# Shaping a minibinder against a bacterial acetyltransferase

The target is the [ribosomal protein bS18]-alanine N-acetyltransferase of Weissella kandleri, an enzyme that acetylates the N-terminus of a ribosomal protein. The site spans a helix, neighboring strands and several loops, mixing aromatic, aliphatic and acidic side chains.

Target sequence: MMNYQFTTQVAAADLTRITEQAYQHDGWTRQVYEQDLKQATSRYLALRVNGEIIAFLGASWVLDEFSVTNLAVLPVWQGHHLGETLLRETIQRLPQGTRLLLEVRPSNQKAVALYEKIGFQTYFMRPKYYHNPIEDAYLMDYTIK

Starting binder, 78 residues in three helices: MAEITEEEYREKQFKLLVRILVKGLRMLKKNDTPELRKAVIEIVDSLISQLKSDPNPDPDQKAMLKQLEALKEELKKQ

Modelled complex:
Amino acid sequence: MMNYQFTTQVAAADLTRITEQAYQHDGWTRQVYEQDLKQATSRYLALRVNGEIIAFLGASWVLDEFSVTNLAVLPVWQGHHLGETLLRETIQRLPQGTRLLLEVRPSNQKAVALYEKIGFQTYFMRPKYYHNPIEDAYLMDYTIK
Amino acid sequence: MAEITEEEYREKQFKLLVRILVKGLRMLKKNDTPELRKAVIEIVDSLISQLKSDPNPDPDQKAMLKQLEALKEELKKQ
């Protein structure tokens, strides 16, 4: 039985460590996380096991829009639905009517499938949004009922 | 998500906040509540903070900072 705790207390070093292991070429740097953590609009929710942060969701929340910027799970902890767990808990903590937004590579089929399972829909495709390699982005949203 | 530079991050954040500030001001004109007013002030504060973090502001950025500071004072009067 996996025993984890949710926390909103995160450090840039933990976010960076997870990002470097979970993402190949799309991840934020430590410096970007340090800047983001200073913003009053930033929201983070993470999972902790045995004192270590193993997964997190980061976002910018302004008015009725909640823009997910990062959702990452340490590779060794993948396959335990932790990304889904984080996203569903985040949704549960937000008011009805809040619009969640995100960008994702179409080639990231696991992430797209997760978002669609929860109820996200693609509302736009942005050409050549990602680099290394170049790829369009799905822009997806979901409004909490 | 996308790999971005610190400058690209700041640009995305700034554009997001400007768009949402315009939305928030329209909402405030229709239904001025303390909760909404506080949220709009926080958007203005975030924009001010980002503009102040630029070590080499151009004249447009300086003018915008002045306008945002004036807007913040107007919003706080109510």

All structures and effects here come from prediction, and real binding may differ. Each mutant is built on, and compared with, the working design, the best one so far. Replacements are always in the binder, and are kept only where stated.

## Around the target's Val62–Glu65 stretch

The first mutant, I43F, replaces an isoleucine in helix 2 that rests against target Val62 and Leu63. It is predicted to impair binding. No reliable placement of the binder emerges, so new contacts cannot be read, but a rigid aromatic ring may be too bulky here.

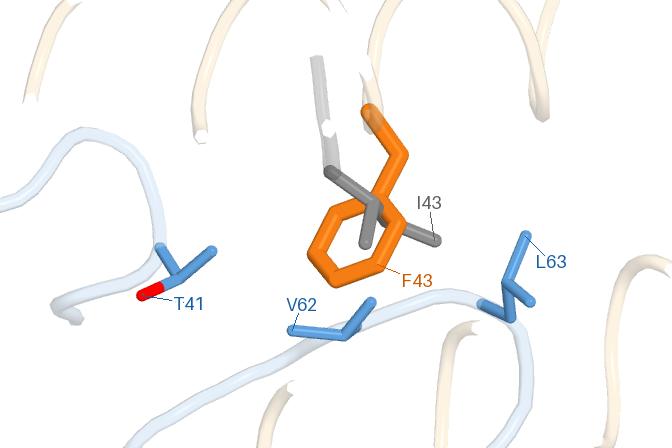
I43F near target Thr41, Val62 and Leu63, with the old side chain gray, the new one orange and target residues blue. Here and below, any dashes link polar atoms that lie close in one sampled model; the text goes by what most predictions agree on, which may be fewer bonds.

K23N changes a helix 1 lysine that forms salt bridges with target Asp64 and Glu65. This is predicted to impair binding, and the docking becomes uncertain. Asparagine gives up both lysine's charge and its reach, and this mutant alone cannot tell which matters.

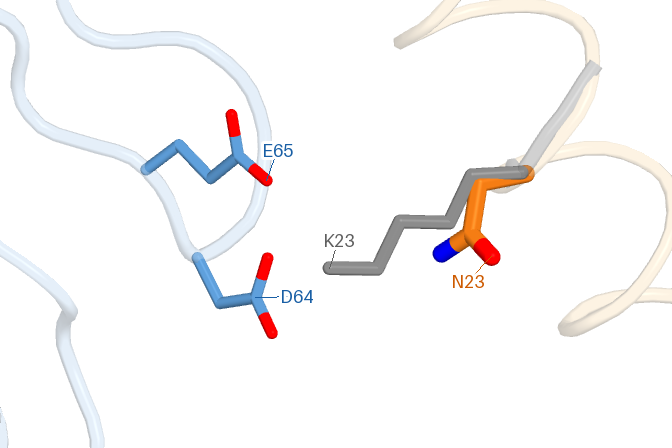
K23N laid onto the earlier design's pose, beside target Asp64 and Glu65.

M1A/R19K/I20R/K23A alters Met1, which lies against target Thr69 and Asn70, and three helix 1 residues. Arg19 pairs with target Glu65, Ile20 touches Val62 and Leu63, and Lys23 pairs with Asp64 and Glu65. The combination is predicted to impair binding and gives no dependable complex. A charged arginine may sit poorly against Val62 and Leu63, though no replacement can be singled out.

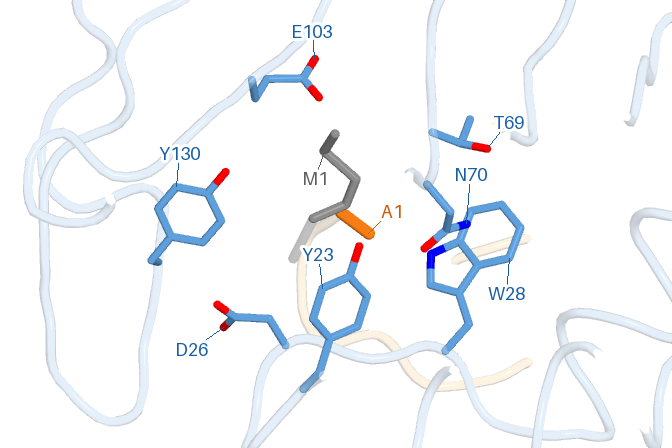
M1A among target Asp26, Trp28, Thr69, Asn70 and Tyr130.

In A2P/K12F/L16K/I43D, the outgoing Ala2 touches target Tyr129, Lys12 hydrogen-bonds to that tyrosine, Leu16 grazes Ser60, and Ile43 meets Val62 and Leu63. The set is predicted to impair binding, with the binder's position unresolved. Burying aspartate against hydrophobic side chains is usually costly, making I43D one suspect among the four.

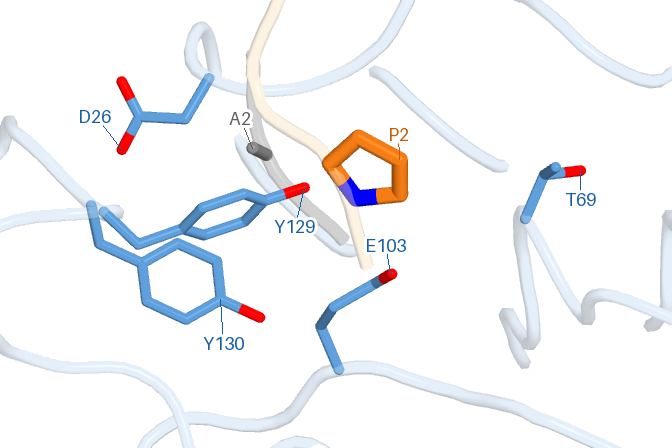
A2P near target Asp26, Thr69, Tyr129 and Tyr130.

K23H returns to the lysine paired with target Asp64 and Glu65. Histidine is predicted to impair binding, leaving no trustworthy arrangement to inspect. Its compact ring may follow the target surface less well than a long, flexible chain.

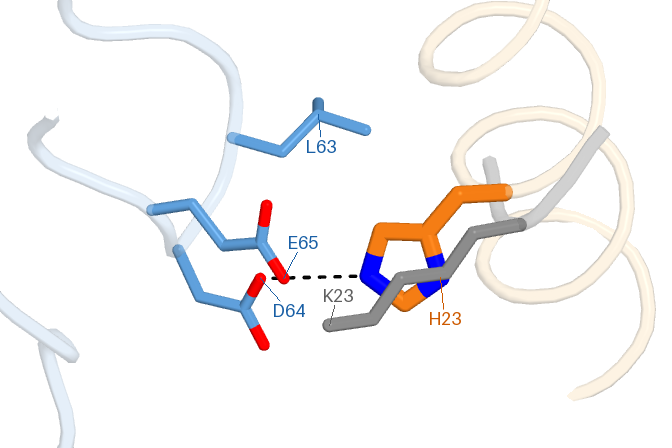
K23H beside target Leu63, Asp64 and Glu65.

I20M replaces the helix 1 isoleucine touching target Val62 and Leu63. It is predicted to improve binding and becomes the working design. Met20 keeps both contacts and reaches Glu65, probably because an unbranched chain can extend farther while remaining hydrophobic. Elsewhere, binder Met1 gains target Val68 and binder Gln13 hydrogen-bonds to Ser60, while binder Glu6 and Tyr9 lose touch with Gln31 and Gln35, respectively.

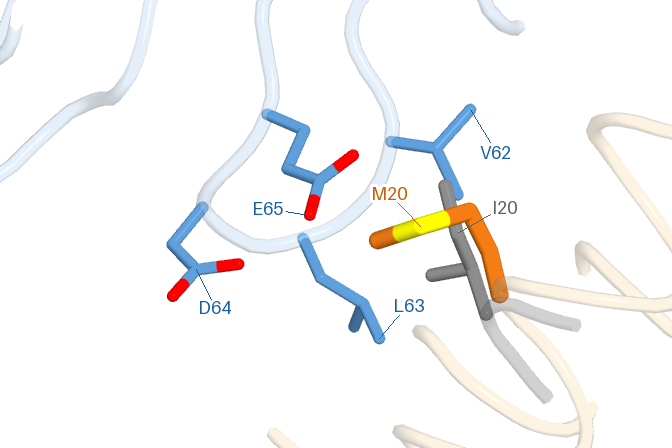
I20M with target Val62, Leu63, Asp64 and Glu65.

## Binder helix 1 along the target's helix

E6D/L36D changes Glu6, now against target Val32, and Leu36, a helix 2 residue that only brushes target Leu63. The pair is predicted to impair binding sharply, and no convincing complex forms. Aspartate is short, charged and poorly suited to helices, so either replacement could disturb the binder's fold as well as its contacts.

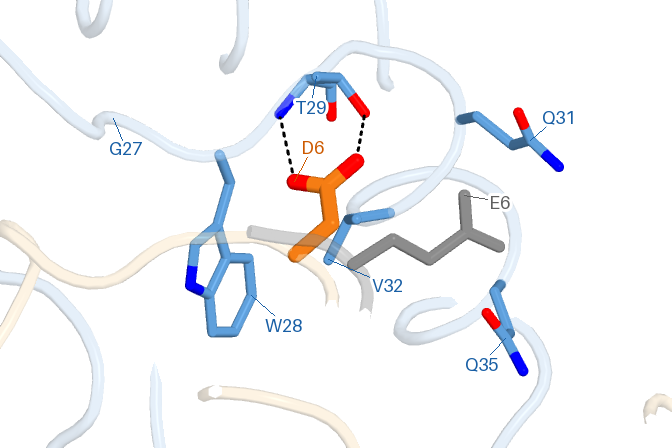
E6D near target Trp28, Gln31, Val32 and Gln35.

Next comes Y9F/K12P. Tyr9 lies against target Trp28, Val32 and Asp36 and hydrogen-bonds to the aspartate; Lys12 has a salt bridge to target Glu103 and a hydrogen bond to Tyr129. This mutant is predicted to impair binding severely, with no settled binding mode. Phenylalanine lacks the hydroxyl that bonds to Asp36, and proline tends to break a helix, so either could be responsible.

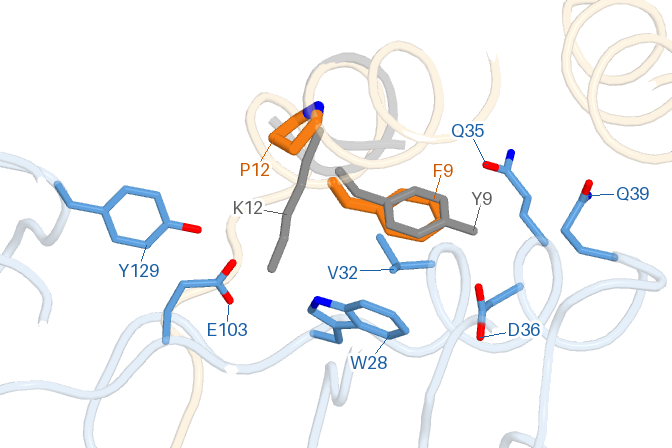
Y9F and K12P with target Trp28, Val32, Asp36, Glu103 and Tyr129.

E3Q/Y9M/L16V/I43L changes Tyr9 again, with its contacts to target Trp28, Val32 and Asp36. It also replaces Glu3, which pairs with target Arg105 and touches Tyr130; Leu16, which skims Ser60, Val62 and Ser67; and Ile43, against Val62 and Leu63. Together they are predicted to impair binding greatly, and the binder cannot be placed with confidence. Losing tyrosine's ring and hydroxyl is a plausible cause, but is not isolated.

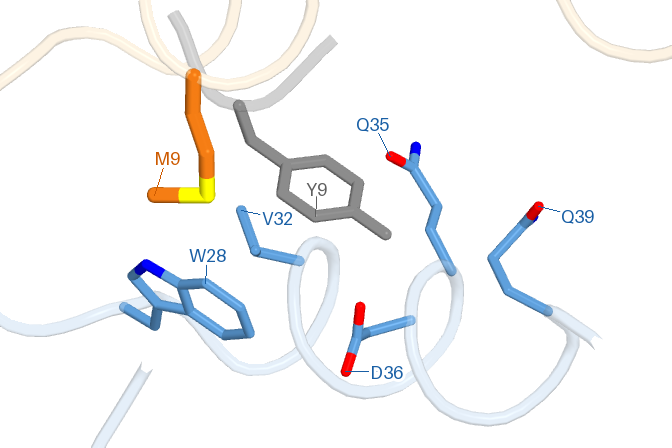
Y9M laid onto the earlier design's pose, near target Trp28, Val32, Gln35 and Asp36.

## Binder helix 2 and the edges of the interface

Q50L replaces a helix 2 glutamine that has no consistent target contact. The mutant is predicted to improve binding and is carried forward. Leu50 only brushes target Gln35 and Gln39. Meanwhile, binder Glu6 and Tyr9 regain Gln31 and Gln35, and binder Ala2 meets Tyr130, although the Met1 contact with target Val68 and the Glu3 salt bridge to Arg105 disappear. Leucine's own contacts seem too light to explain the gain; it may help seat the helices.

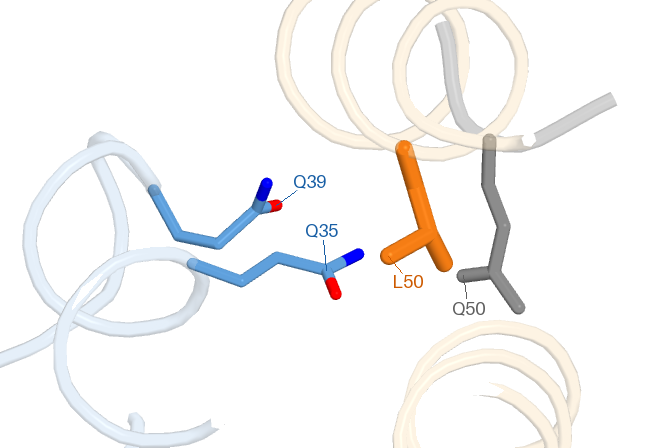
Q50L beside target Gln35 and Gln39.

M64A shortens a helix 3 methionine that makes no lasting contact with the target. Predicted binding is essentially unchanged, so Met64 stays. Alanine is equally out of reach, which probably explains the indifference.

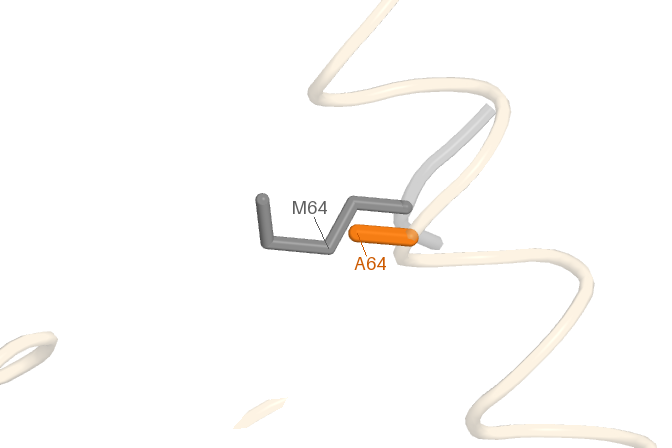
M64A, with no target residue close enough to be drawn.

L50I swaps the leucine grazing target Gln35 and Gln39 for its isomer. It is predicted to impair binding. Ile50 makes no regular contact, and the binder's N-terminal region shifts: Ala2, Ile4 and Glu6 lose target Tyr130, Trp28 and Gln31, while Met1, Ala2 and Glu3 gain Val68, Thr69 and Arg105, each in that order. Branching next to the backbone may seat helix 2 differently, so hydrophobicity alone seems insufficient.

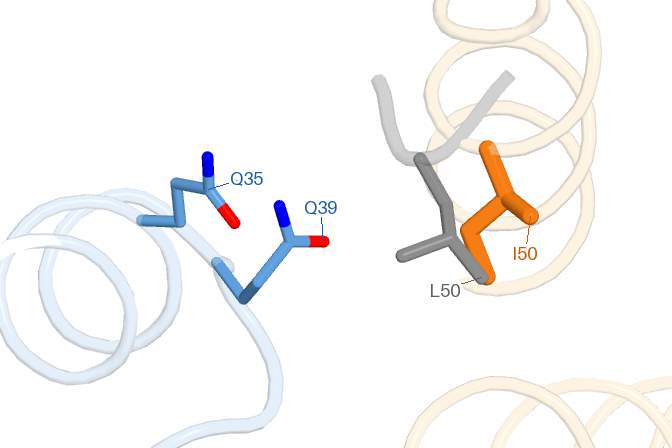
L50I beside target Gln35 and Gln39.

R19N removes the helix 1 arginine that forms a salt bridge with target Glu65. The replacement is predicted to impair binding. Asn19 makes no sustained contact, and binder Gln13 loses its bond to target Ser60, though binder Lys23 now touches Leu63. A short, neutral side chain probably cannot stand in for arginine's long reach to the acid.

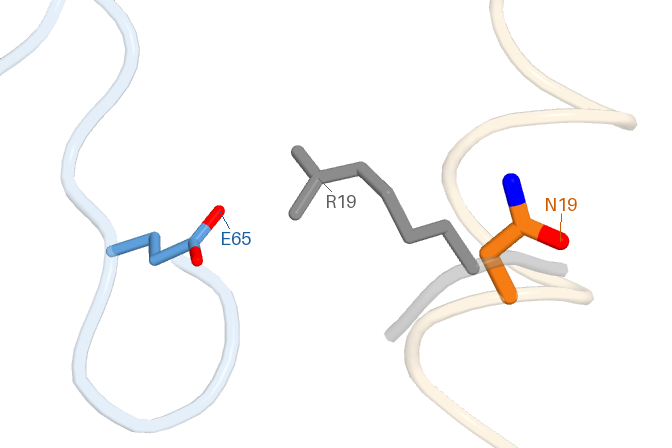
R19N near target Glu65.

S46T adds a methyl group to a helix 2 serine lightly touching target Gln39, Ala40 and Thr41. It is predicted to leave binding about the same, and serine is retained. Thr46 makes the same faint contacts, suggesting that the methyl is tolerated but adds little.

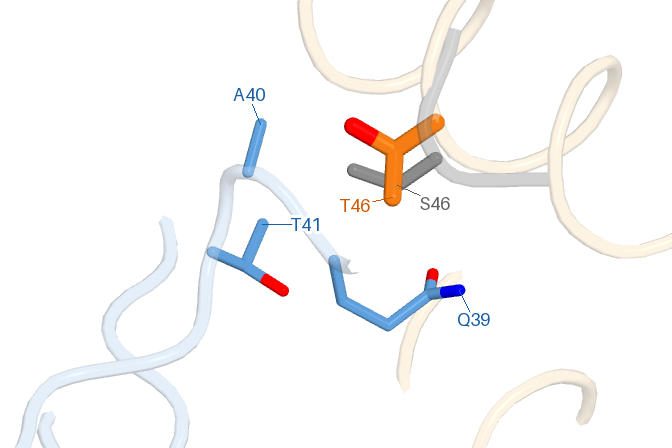
S46T with target Gln39, Ala40 and Thr41.

## The binder's N-terminus and helix 1

In A2P/E3A/E6L/K12E, the outgoing Ala2 touches target Tyr130, Glu3 skims His25, Asp26 and Gly27, Glu6 meets Gln31, and Lys12 bonds to Glu103 and Tyr129. The combination is predicted to improve binding, and all four replacements enter the working design.

Pro2 nestles against target Tyr129 and Tyr130. Ala3 lies against Asp26 and Gly27, with a backbone-to-backbone hydrogen bond to Asp26. Leu6 meets Gln35, and Glu12 has no regular partner. Binder Lys23 also gains target Leu63, binder Glu42 pairs with Arg43, and binder Ser46 bonds to the Ala40 backbone. Proline suits aromatic faces, and removing Glu3 may ease repulsion from Asp26, but the credit cannot be divided. A2P also appeared in an earlier mutant predicted to impair binding, a reminder that a group's outcome says little about each member.

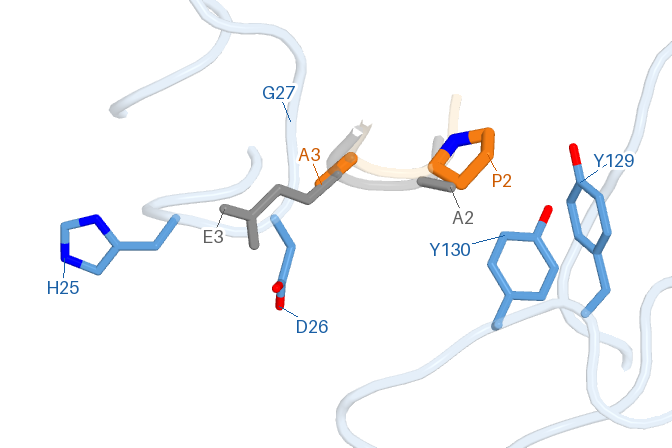
A2P and E3A with target His25, Asp26, Gly27, Tyr129 and Tyr130.

K23E reverses the charge of the lysine that now touches target Leu63 and pairs with Asp64. Predicted binding hardly changes, and lysine stays. Glu23 still touches Leu63, but the salt bridge goes, as do the contacts of binder Arg19 and Met20 with target Glu65. The contacts do not fully explain this tolerance. In this design, a flexible chain against Leu63 may matter more than its charge.

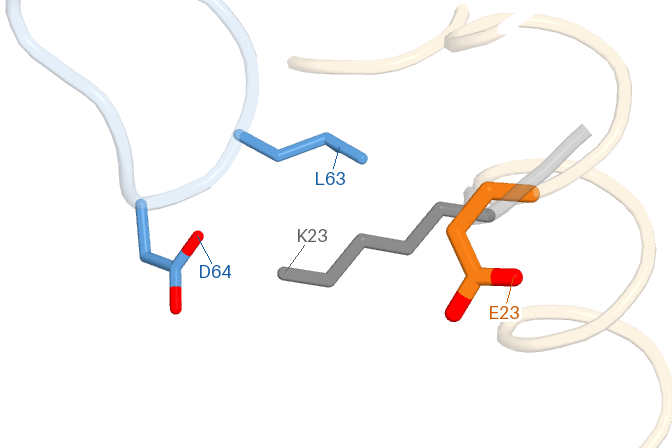
K23E beside target Leu63 and Asp64.

L6S/K23R replaces Leu6, against target Gln35, and Lys23, against Leu63 and Asp64. It is predicted to impair binding substantially. Yet Ser6 hydrogen-bonds to target Gln31, and Arg23 keeps Leu63 while pairing with both Asp64 and Glu65. In helix 2, however, binder Ser46 and Ser49 lose hydrogen bonds to target Gln39 and Gln35, respectively. Those losses, or the missing leucine, may outweigh the new polar contacts; neither replacement is tested alone.

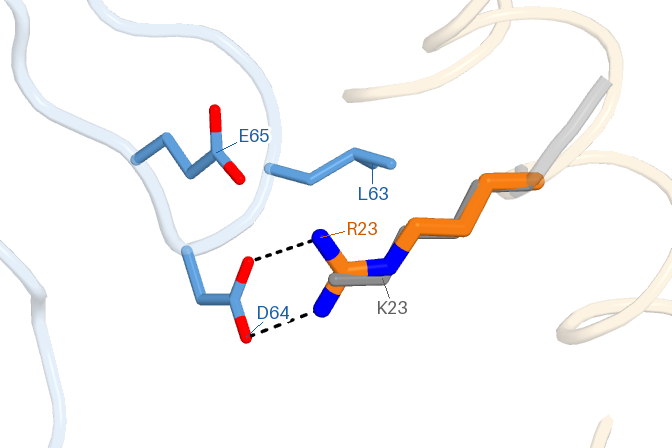
K23R with target Leu63, Asp64 and Glu65.

M1G/L17H changes Met1, which touches target Thr69 and Asn70 and shares a backbone hydrogen bond with Thr69, and Leu17, which grazes Gln39, Thr41 and Val62. The pair is predicted to improve binding and is kept. Gly1 retains the Thr69 bond and adds a backbone hydrogen bond to Asn70. His17 rests against target Thr41 and Val62, hydrogen-bonding to the threonine, and binder Leu16 settles against Val62. Glycine may let the terminus fit more closely, and histidine suits a partly polar patch; either or both could account for the gain.

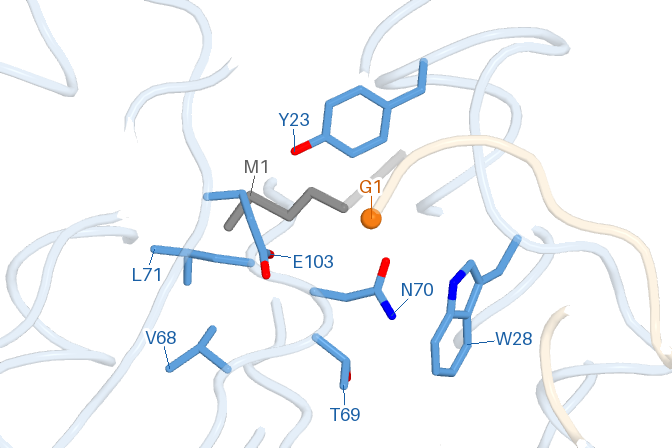
M1G among target Tyr23, Trp28, Val68, Thr69, Asn70 and Glu103.

## The whole interface

The best design overall carries M1G/A2P/E3A/E6L/K12E/L17H/I20M/Q50L. It is predicted to bind far better than the start, with a confidently modelled interface.

Final binder: GPAITLEEYREEQFKLHVRMLVKGLRMLKKNDTPELRKAVIEIVDSLISLLKSDPNPDPDQKAMLKQLEALKEELKKQ

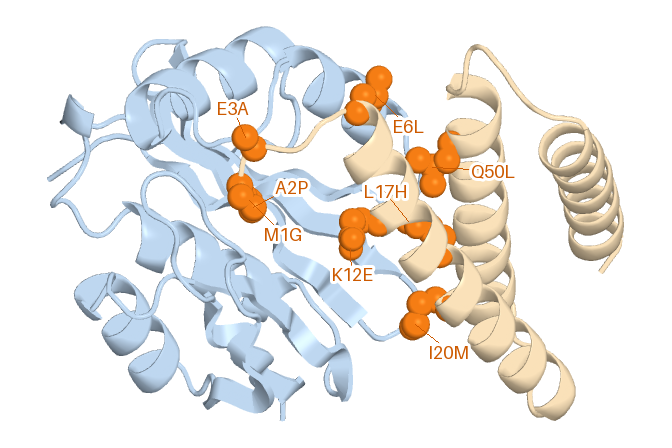
The final complex, with the target pale blue, the binder pale orange and side chains that differ from the start as orange spheres.

The predictions favor hydrophobic cover for target Val62 and Leu63, supplied by binder Met20 and Ile43 and supported by Leu16. Beside them, Arg19 provides a long, positive partner for target Glu65. Binder position 23 appears to prefer a flexible chain, with charge less decisive.

Along the target's helix, the favored design keeps Tyr9 against Trp28 and Val32 and bonded to Asp36, with Ile4 and Leu6 adding nonpolar contact. Leucine is preferred at binder position 50. Polar partners complete this side: binder Gln13 for target Ser60, His17 for Thr41, Glu42 for Arg43, and Ser46 and Ser49 around Gln39. At the N-terminus, a compact Gly1–Pro2–Ala3 offers backbone hydrogen bonds to target Thr69, Asn70 and Asp26 and a ring for Tyr129 and Tyr130, though these residues were tested only in combinations.

The predictions argue against phenylalanine at binder position 43, isoleucine at 50, asparagine at 19, and asparagine or histidine at 23. More tentatively, since the evidence comes from combined replacements, they discourage removing Tyr9, putting proline inside helix 1, and placing charges at positions 20 and 43, against the target's hydrophobic patch.